# Gripping a Greasy Ridge Beside a Charged Patch: A Nanobody on Chorismate Mutase

Picture a protein surface that asks for two things at once. One stretch is greasy and knobbly, with leucine and proline side chains and exposed backbone. Right beside it sit arginines, a glutamate and a tyrosine, which call for charge and hydrogen bonds. A binder has to satisfy both without spoiling either.

The target is bacterial chorismate mutase, an enzyme on the route to phenylalanine and tyrosine. The binder is a nanobody, a single antibody domain that reaches its target mostly through three loops, CDR1 to CDR3.

Target, chorismate mutase: MKVIRGAITTENTREDIFKDTVILIEEIMRRNGLKKENLISIFFSATKDLTAAYPAEAVRKEMEFDDVPMMCFQEMEVNGSLPKCIRVAIFTNIDEKQEVKHVYLKEAKNLRPDLA

Starting nanobody: EVQLVESGGGLVQPGGSLRLSCAASGVTSSNNVMGWFRQAPGKGREFVATHYSSRKISRTNYADSVKGRFTISRDNAGNSVYLQMNSLRAEDTAVYYCLFIEKSRSLSDYGRFYWGQGTQVTVSS

Computed backbone of the complex, before any changes:
Amino acid sequence: MKVIRGAITTENTREDIFKDTVILIEEIMRRNGLKKENLISIFFSATKDLTAAYPAEAVRKEMEFDDVPMMCFQEMEVNGSLPKCIRVAIFTNIDEKQEVKHVYLKEAKNLRPDLA
Amino acid sequence: EVQLVESGGGLVQPGGSLRLSCAASGVTSSNNVMGWFRQAPGKGREFVATHYSSRKISRTNYADSVKGRFTISRDNAGNSVYLQMNSLRAEDTAVYYCLFIEKSRSLSDYGRFYWGQGTQVTVSS
């Protein structure tokens, strides 16, 4: 089992949250060669300034991930943290020897500037 | 306690150049990001450029709107960051904030962000 992480920044509208969540999940799947069958569960967090939609709803509706358990959390409010940020942890059934590629997009790139 | 002091803002004609400076004090780690965000009137704060430095790698990142016109650099000690802004346009008018992100193993992929007070850049005829 391997866990893949990622993050993206967005704006607080349903349309933007949906679009950016899908962009993030699609890029994670593409970079890691994932299919729906590889997904065990998906956990999202969103900073408190993102209130217009659930990221999990975006994935269920736009990507038809009906059988993947998901949960959304409010990210801890810590002074000096990156605002308007959706984070994700994807638990997968891929081979333990497979190198995983974590994905940080838009302003969330500043969370892992060591990654390409 | 990281503290940031920006300078170099001002009024410039379209097509002109400015160089912003930011000095960080209280820095205890060589593994950090320094960079610049900006906020135009009536808009949200937007990313401009970052410079990541660690013992193993150094990496820059630019917003698409400034690529080829702006250059970020750091001094040898890594406690000051600069933004060379060339071919300035009216849409570059904004308050420019220095950014410092502390990285450590204990912070994982969160980081601790510090913001300067900002310096005004105005591009006008």

Numbering simply runs along each chain, not by an antibody scheme. The greasy ridge is the target's Leu111 and Pro113, with Asn110 and Asp114 around them. The charged patch includes the target's Arg5, Glu75, Arg87 and Tyr104, and the target's Gly80 lies at another edge. Structures and outcomes alike are computed, not measured, and any of them may be mistaken. Each variant is compared with the best design so far, the parent.

## Across CDR2

The first variant is Thr50Asp/Ile57Tyr/Arg59Met. In the parent, the binder's Thr50 hydrogen-bonds to the target's Asn110. Ile57 only grazes Asp114, while the Arg59 side chain hydrogen-bonds to the backbone of Pro113, Asp114 and Leu115. Which matters more here, reach or polarity?

What Thr50Asp/Ile57Tyr/Arg59Met is predicted to do to binding is weaken it, so the parent stays. Asp50 now has only light contact with Asn110 and Pro113, Tyr57 has no lasting contact, and Met59 rests on Asp114. A likely reason is that methionine cannot replace arginine's hydrogen bonds, though three edits arrive together and none can be blamed alone.

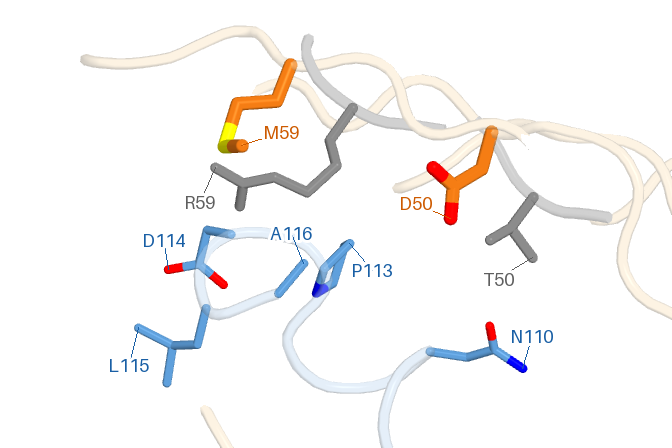
Close-up of Arg59Met and Thr50Asp, with the old side chains gray, the new ones orange, and the target's Asn110, Pro113, Asp114, Leu115 and Ala116 blue. In every panel, a dashed line is a polar contact in that particular model; the text counts only contacts that most of the models share.

## Where CDR2 and CDR3 share the ridge

Next comes Tyr52Val/Phe113Tyr. The binder's Tyr52, in CDR2, lies against the target's Pro113 and Asp114. Phe113, in CDR3, pairs backbone to backbone with Gly80 and presses on Gly80, Ser81, Leu82 and Leu111.

With Tyr52Val/Phe113Tyr, the binder likely ranks far below the parent, which is kept. The model does not settle on a dependable placement, so there are no new contacts to read. Perhaps valine offers too little surface to Pro113, or tyrosine's hydroxyl sits poorly among leucines; the pair cannot tell us which.

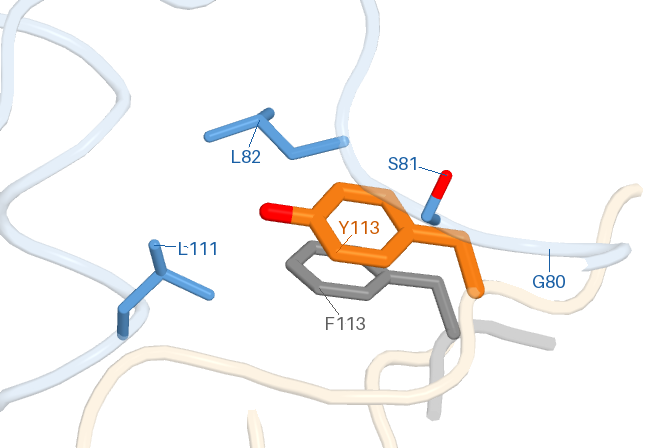
Close-up of Phe113Tyr, with the target's Gly80, Ser81, Leu82 and Leu111.

Now CDR3 alone, with Lys103Leu/Ser108Pro. The Lys103 side chain hydrogen-bonds to the backbone of the target's Leu111, and Ser108 hydrogen-bonds to Arg5. Both edits trade a polar side chain for a nonpolar one.

Provided Lys103Leu/Ser108Pro is present, the binder's hold on the target is expected to tighten. Both edits are carried forward. Leu103 now sits against Pro113, and Pro108 lightly meets the target's Arg112. Nearby, the binder's Asp109 gains a salt bridge with that arginine, although Thr50 loses its hydrogen bond to Asn110. Leucine probably suits the greasy ridge better than lysine does, but the pair doesn't separate the two effects.

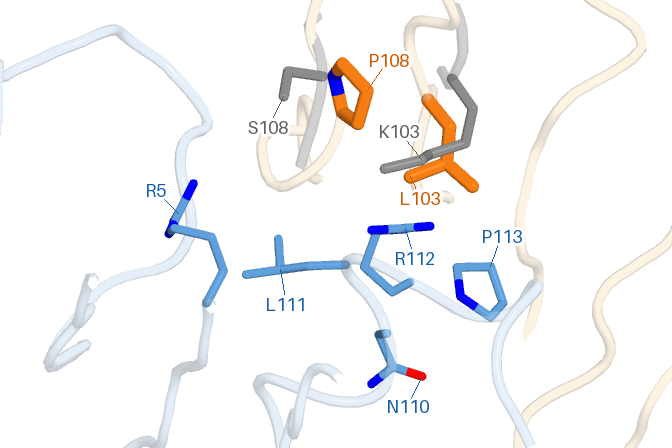
Close-up of Lys103Leu and Ser108Pro, with the target's Arg5, Asn110, Leu111, Arg112 and Pro113.

The next variant is Tyr52Ile/Asp109Gln. Tyr52 still covers Pro113 and Asp114. Asp109 is the busiest residue in CDR3: it forms salt bridges with the target's Arg5 and Arg112, hydrogen-bonds to Tyr104 and packs against it, and its backbone hydrogen-bonds to Arg87.

If this binder is edited by Tyr52Ile/Asp109Gln, it will, by prediction, bind the target far less strongly. The parent stands. Again no trustworthy placement emerges. Glutamine is polar but uncharged, so the salt bridges cannot form, which may be much of the trouble; the loss of the aromatic ring at 52 could add to it.

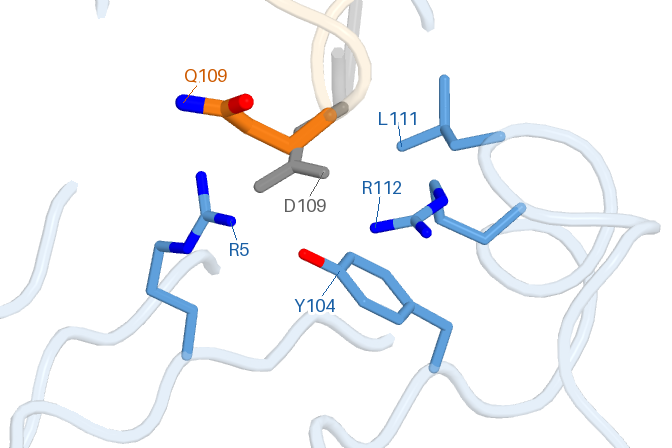
Close-up of Asp109Gln, with the target's Arg5, Tyr104, Leu111 and Arg112.

Then Thr50Ile/Arg112Pro. In the parent, both residues make only light contact: the binder's Thr50 with Asn110, and the binder's Arg112 with Asn79 and Gly80.

What Thr50Ile/Arg112Pro is predicted to do to binding is weaken it severely, and neither edit is kept. The modelled complex loses its definition. Such light contacts do not explain so large a drop. Proline restricts the backbone, so it may disturb the loop at 112, but that remains a guess while isoleucine comes with it.

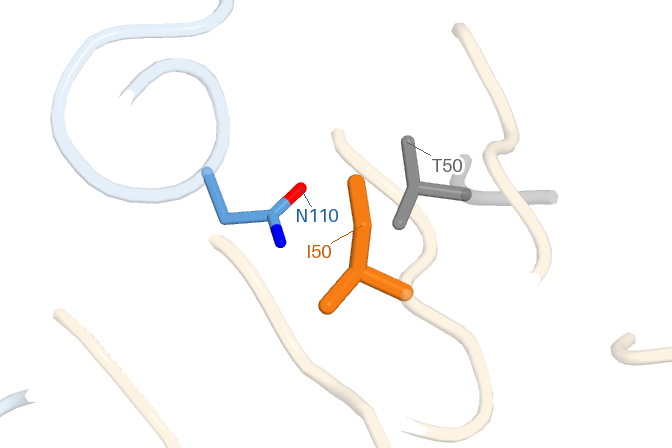
Close-up of Thr50Ile, with the target's Asn110.

## The outer side of CDR2

Here is a single edit, Arg55Ser. The binder's Arg55 has no lasting contact with the target, and the edit swaps a long, charged side chain for a small, neutral one.

With Arg55Ser, the binder likely ranks alongside the parent. The edit is not carried forward, so Arg55 remains. Ser55 makes no lasting contact either, and a residue that touches nothing plausibly has little to lose.

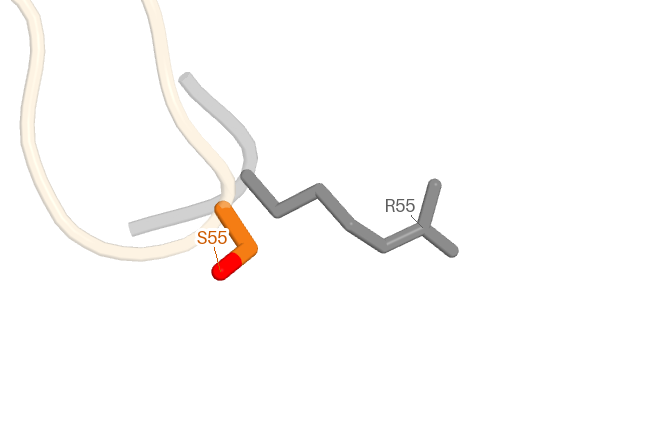
Close-up of Arg55Ser, where no target residue is close enough to be drawn.

## Positions 52, 112 and 113

We return to CDR2 with Tyr52Trp/Arg112Thr. Tyr52 lies on Pro113 and Asp114, as before. At the far end of CDR3, the binder's Arg112 brushes Asn79 and Gly80.

Provided Tyr52Trp/Arg112Thr is present, the binder's hold on the target is predicted to tighten, and both edits join the parent. Trp52 keeps the same two neighbors, and Thr112 settles against Gly80. Arg59 also reaches Ala116, and Leu103 reaches Leu111, while Asp109 gives up its salt bridge with the target's Arg112. Tryptophan's larger aromatic surface probably suits Pro113, though threonine may share the credit.

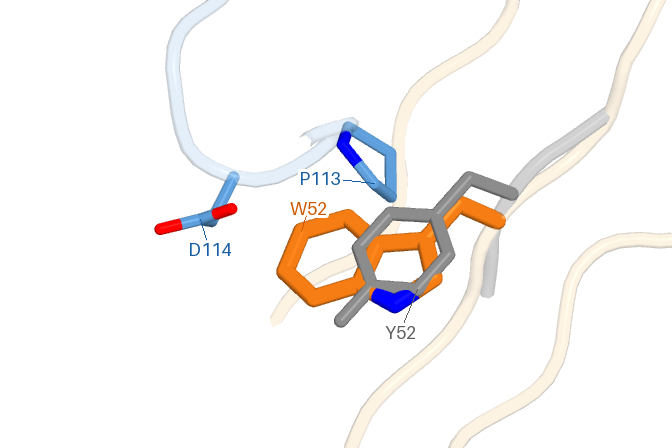
Close-up of Tyr52Trp, with the target's Pro113 and Asp114.

From that parent comes Trp52Asn/Phe113His. Trp52 covers Pro113 and Asp114; Phe113 keeps its backbone pairing with Gly80 and packs on Leu82 and Leu111.

If this binder is edited by Trp52Asn/Phe113His, it is predicted to bind the target far less strongly, so the parent holds its place. The model gives no reliable arrangement to compare. Both edits put more polar groups against nonpolar neighbors, a plausible cause that the pair cannot divide between them.

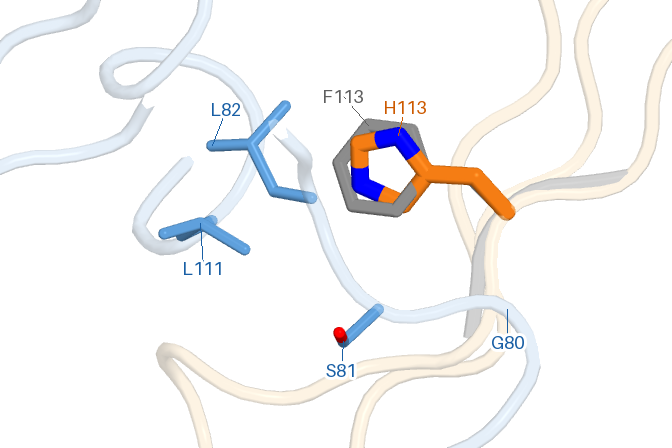
Close-up of Phe113His, with the variant laid onto the earlier design's pose, and the target's Gly80, Ser81, Leu82 and Leu111.

## The charged patch under CDR3

Three edits come at once in Leu103Val/Asp109Asn/Tyr110Glu. Leu103 sits on Leu111 and Pro113. Asp109 has its salt bridge with Arg5 and its hydrogen bonds to Tyr104 and Arg87. Its neighbor Tyr110 hydrogen-bonds to the target's Glu75 and packs on Glu75 and Arg87.

What Leu103Val/Asp109Asn/Tyr110Glu is expected to do to binding is weaken it greatly. Nothing is carried forward, and the binder's placement becomes uncertain. The charges look unfavorable: Asn109 gives Arg5 no negative partner, while Glu110 brings a second negative charge toward Glu75. How much each edit costs is not resolved.

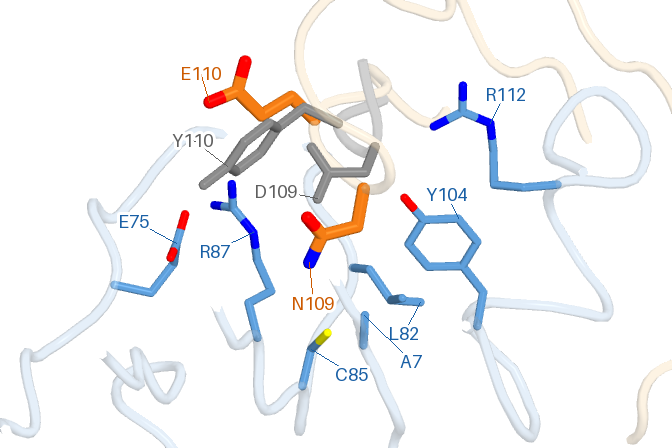
Close-up of Asp109Asn and Tyr110Glu, with the target's Ala7, Glu75, Leu82, Cys85, Arg87, Tyr104 and Arg112.

Asp109 changes again in Ile101Leu/Asp109Tyr. Ile101 packs on the target's Asn110, and Asp109 holds the contacts just described. Could an aromatic ring do the work of a charge?

With Ile101Leu/Asp109Tyr, the binder likely ranks far below the parent, which stays. This time the model does offer a placement. Tyr109 still lies against Arg5 and Tyr104, but the salt bridge and both hydrogen bonds are gone. Leu101 only skims Leu111 and the target's Arg112. Contact without charge seems a poor substitute beside Arg5, although the edit at 101 may contribute.

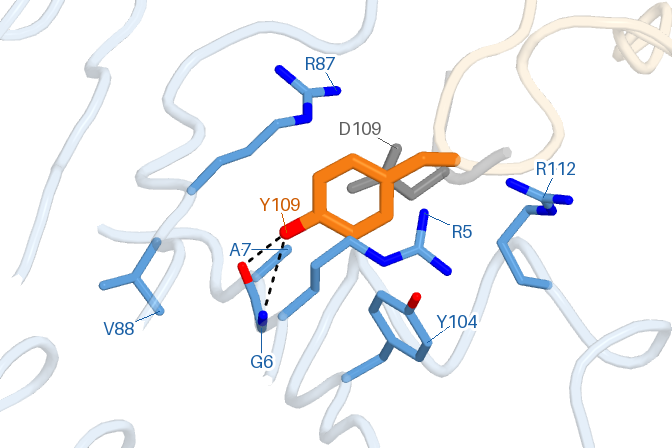
Close-up of Asp109Tyr, with the target's Arg5, Gly6, Ala7, Arg87, Val88, Tyr104 and Arg112.

## Position 113, beside Gly80

Now a lone edit, Phe113Asp. Phe113 pairs with Gly80 through the backbone, and its ring packs on Leu82 and Leu111.

Provided Phe113Asp is present, the binder's hold on the target is predicted to loosen drastically. The parent is unchanged, and no firm placement is found. With nothing else altered, the loss belongs to this position: a negative charge is probably unwelcome between two leucines.

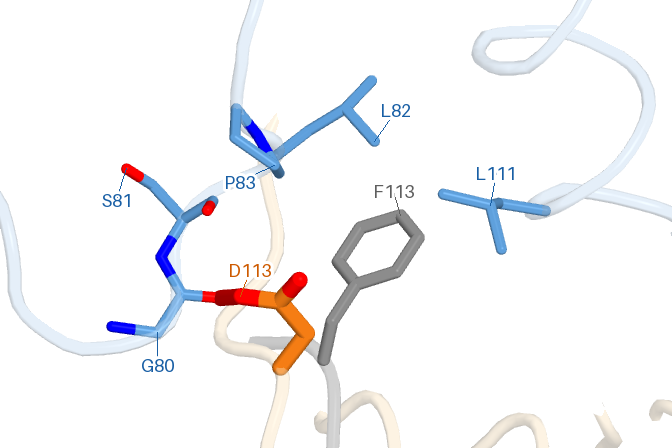
Close-up of Phe113Asp, with the target's Gly80, Ser81, Leu82, Pro83 and Leu111.

The same residue changes once more, in Phe113Leu. The starting contacts are identical, but the replacement is nonpolar and smaller than phenylalanine.

If this binder is edited by Phe113Leu, it is predicted to bind the target more strongly, and Leu113 enters the parent. The backbone pairing with Gly80 remains, as does the packing on Leu82, while the contact with Leu111 drops away. Leucine keeps the site nonpolar, but these contacts don't explain why it should surpass phenylalanine.

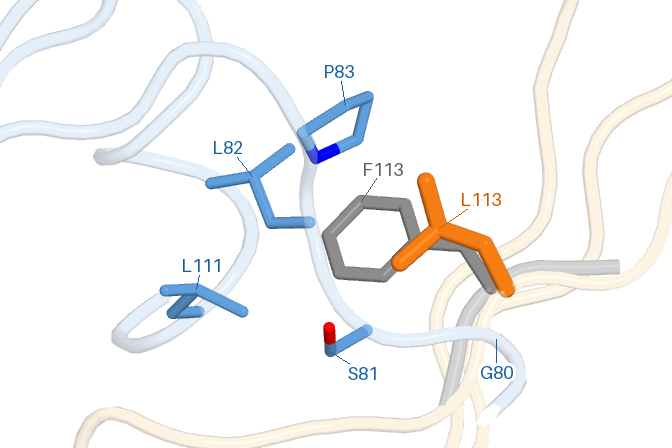
Close-up of Phe113Leu, with the target's Gly80, Ser81, Leu82, Pro83 and Leu111.

## Along the CDR3 loop

Consider Asp109Glu/Tyr110Asp. In this parent, Asp109 has salt bridges with both Arg5 and the target's Arg112, plus its hydrogen bonds to Tyr104 and Arg87. Tyr110 still partners Glu75 and Arg87. One edit keeps its charge and lengthens the side chain; the other replaces a ring with a charge.

What Asp109Glu/Tyr110Asp is predicted to do to binding is weaken it heavily, so the parent remains. The model cannot place the variant with confidence. Asp110 probably meets repulsion from Glu75, and the longer Glu109 may fit less well, but their shares are unknown.

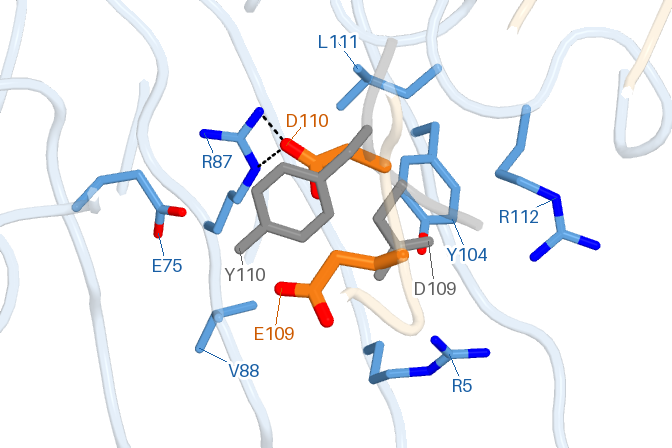
Close-up of Asp109Glu and Tyr110Asp, with the target's Arg5, Glu75, Arg87, Val88, Tyr104, Leu111 and Arg112.

A gentler set follows: Leu99Ile/Ile101Val/Ser104Asn. Neither Leu99 nor Ser104 has lasting contact with the target, and Ile101 packs on Asn110.

With Leu99Ile/Ile101Val/Ser104Asn, the binder likely ranks above the parent, and all three edits are carried forward. The whole binder shifts in the model. Ile99 and Val101 touch Leu111 lightly, with Val101 also near the target's Arg112, and Asn104 still touches nothing. Phe37 now packs on Leu111, Phe47 on Asn110, and Thr50 hydrogen-bonds to Asn110's backbone. Leu103 leaves Leu111 and Pro113. The new nonpolar contact at Phe37 may help, but no single edit can claim the gain.

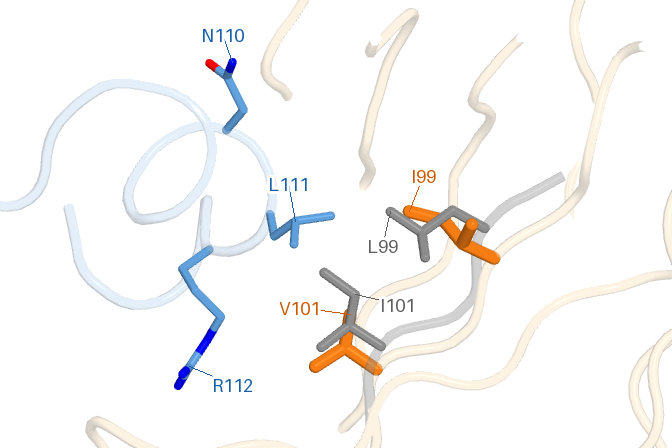
Close-up of Ile101Val and Leu99Ile, with the target's Asn110, Leu111 and Arg112.

Finally, Pro108Ser on its own. Pro108's backbone hydrogen-bonds to the target's Arg112, and the edit restores the serine of the starting design.

Provided Pro108Ser is present, the binder's hold on the target is predicted to loosen markedly, and Pro108 stays. Ser108 keeps that same backbone hydrogen bond. The losses lie elsewhere: Arg59 no longer hydrogen-bonds to Asp114's backbone, and the binder's Asn61 loses Asn110. Serine restrains the backbone less than proline does, so a looser loop is one possible reason, though the contacts alone do not prove it.

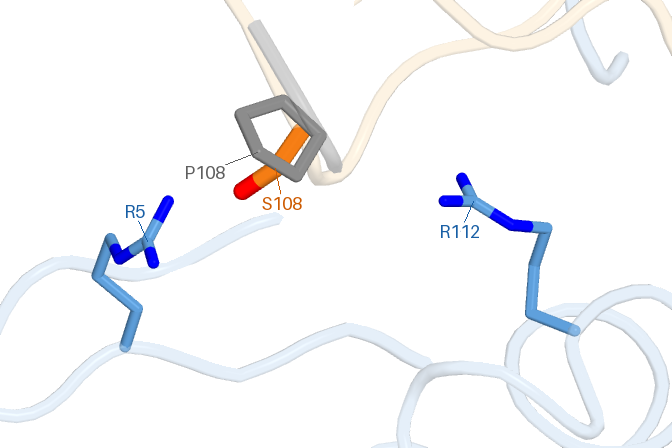
Close-up of Pro108Ser, with the target's Arg5 and Arg112.

## The assembled interface

The last parent is therefore the overall best, predicted to be far better than the starting design. It carries Tyr52Trp, Leu99Ile, Ile101Val, Lys103Leu, Ser104Asn, Ser108Pro, Arg112Thr and Phe113Leu. Whether it truly binds is unknown.

Final nanobody: EVQLVESGGGLVQPGGSLRLSCAASGVTSSNNVMGWFRQAPGKGREFVATHWSSRKISRTNYADSVKGRFTISRDNAGNSVYLQMNSLRAEDTAVYYCIFVELNRSLPDYGTLYWGQGTQVTVSS

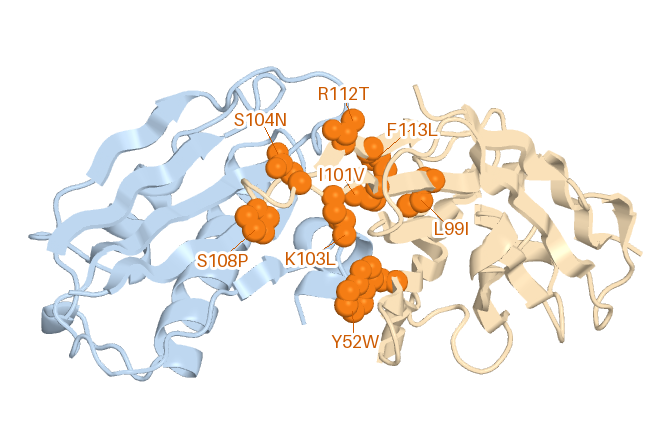
The whole final complex, with the target pale blue, the binder pale orange, and the side chains that differ from the start shown as orange spheres.

## What this target wants from a binder

The predictions favor a binder that keeps its grease and its charge in separate places. Over Pro113 and Asp114, position 52 favors a large aromatic side chain: tryptophan and tyrosine appear in the better designs, while valine, isoleucine and asparagine appear only in poor ones, always beside another edit. Nearby, Thr50 and Arg59 are worth keeping for their hydrogen bonds to the target's backbone, though their replacements were never tested alone.

Over the charged patch, position 109 favors aspartate, which answers Arg5. Asparagine, glutamine, tyrosine and even glutamate all accompany large predicted losses, again in company. Tyr110 suits Glu75 and Arg87, and acidic replacements there are best avoided.

Beside Gly80, position 113 wants a nonpolar side chain, with leucine preferred over phenylalanine and aspartate clearly disfavored on its own. Tyrosine and histidine also fare badly there, but only in pairs. Proline is favored at 108, where returning to serine alone is costly; at 112 it appears only in a failing pair, while threonine belongs to an improved one. Leucine at 103 and the small changes at 99, 101 and 104 come with gains that cannot be assigned singly. Position 55, which touches nothing, looks free to vary between arginine and serine.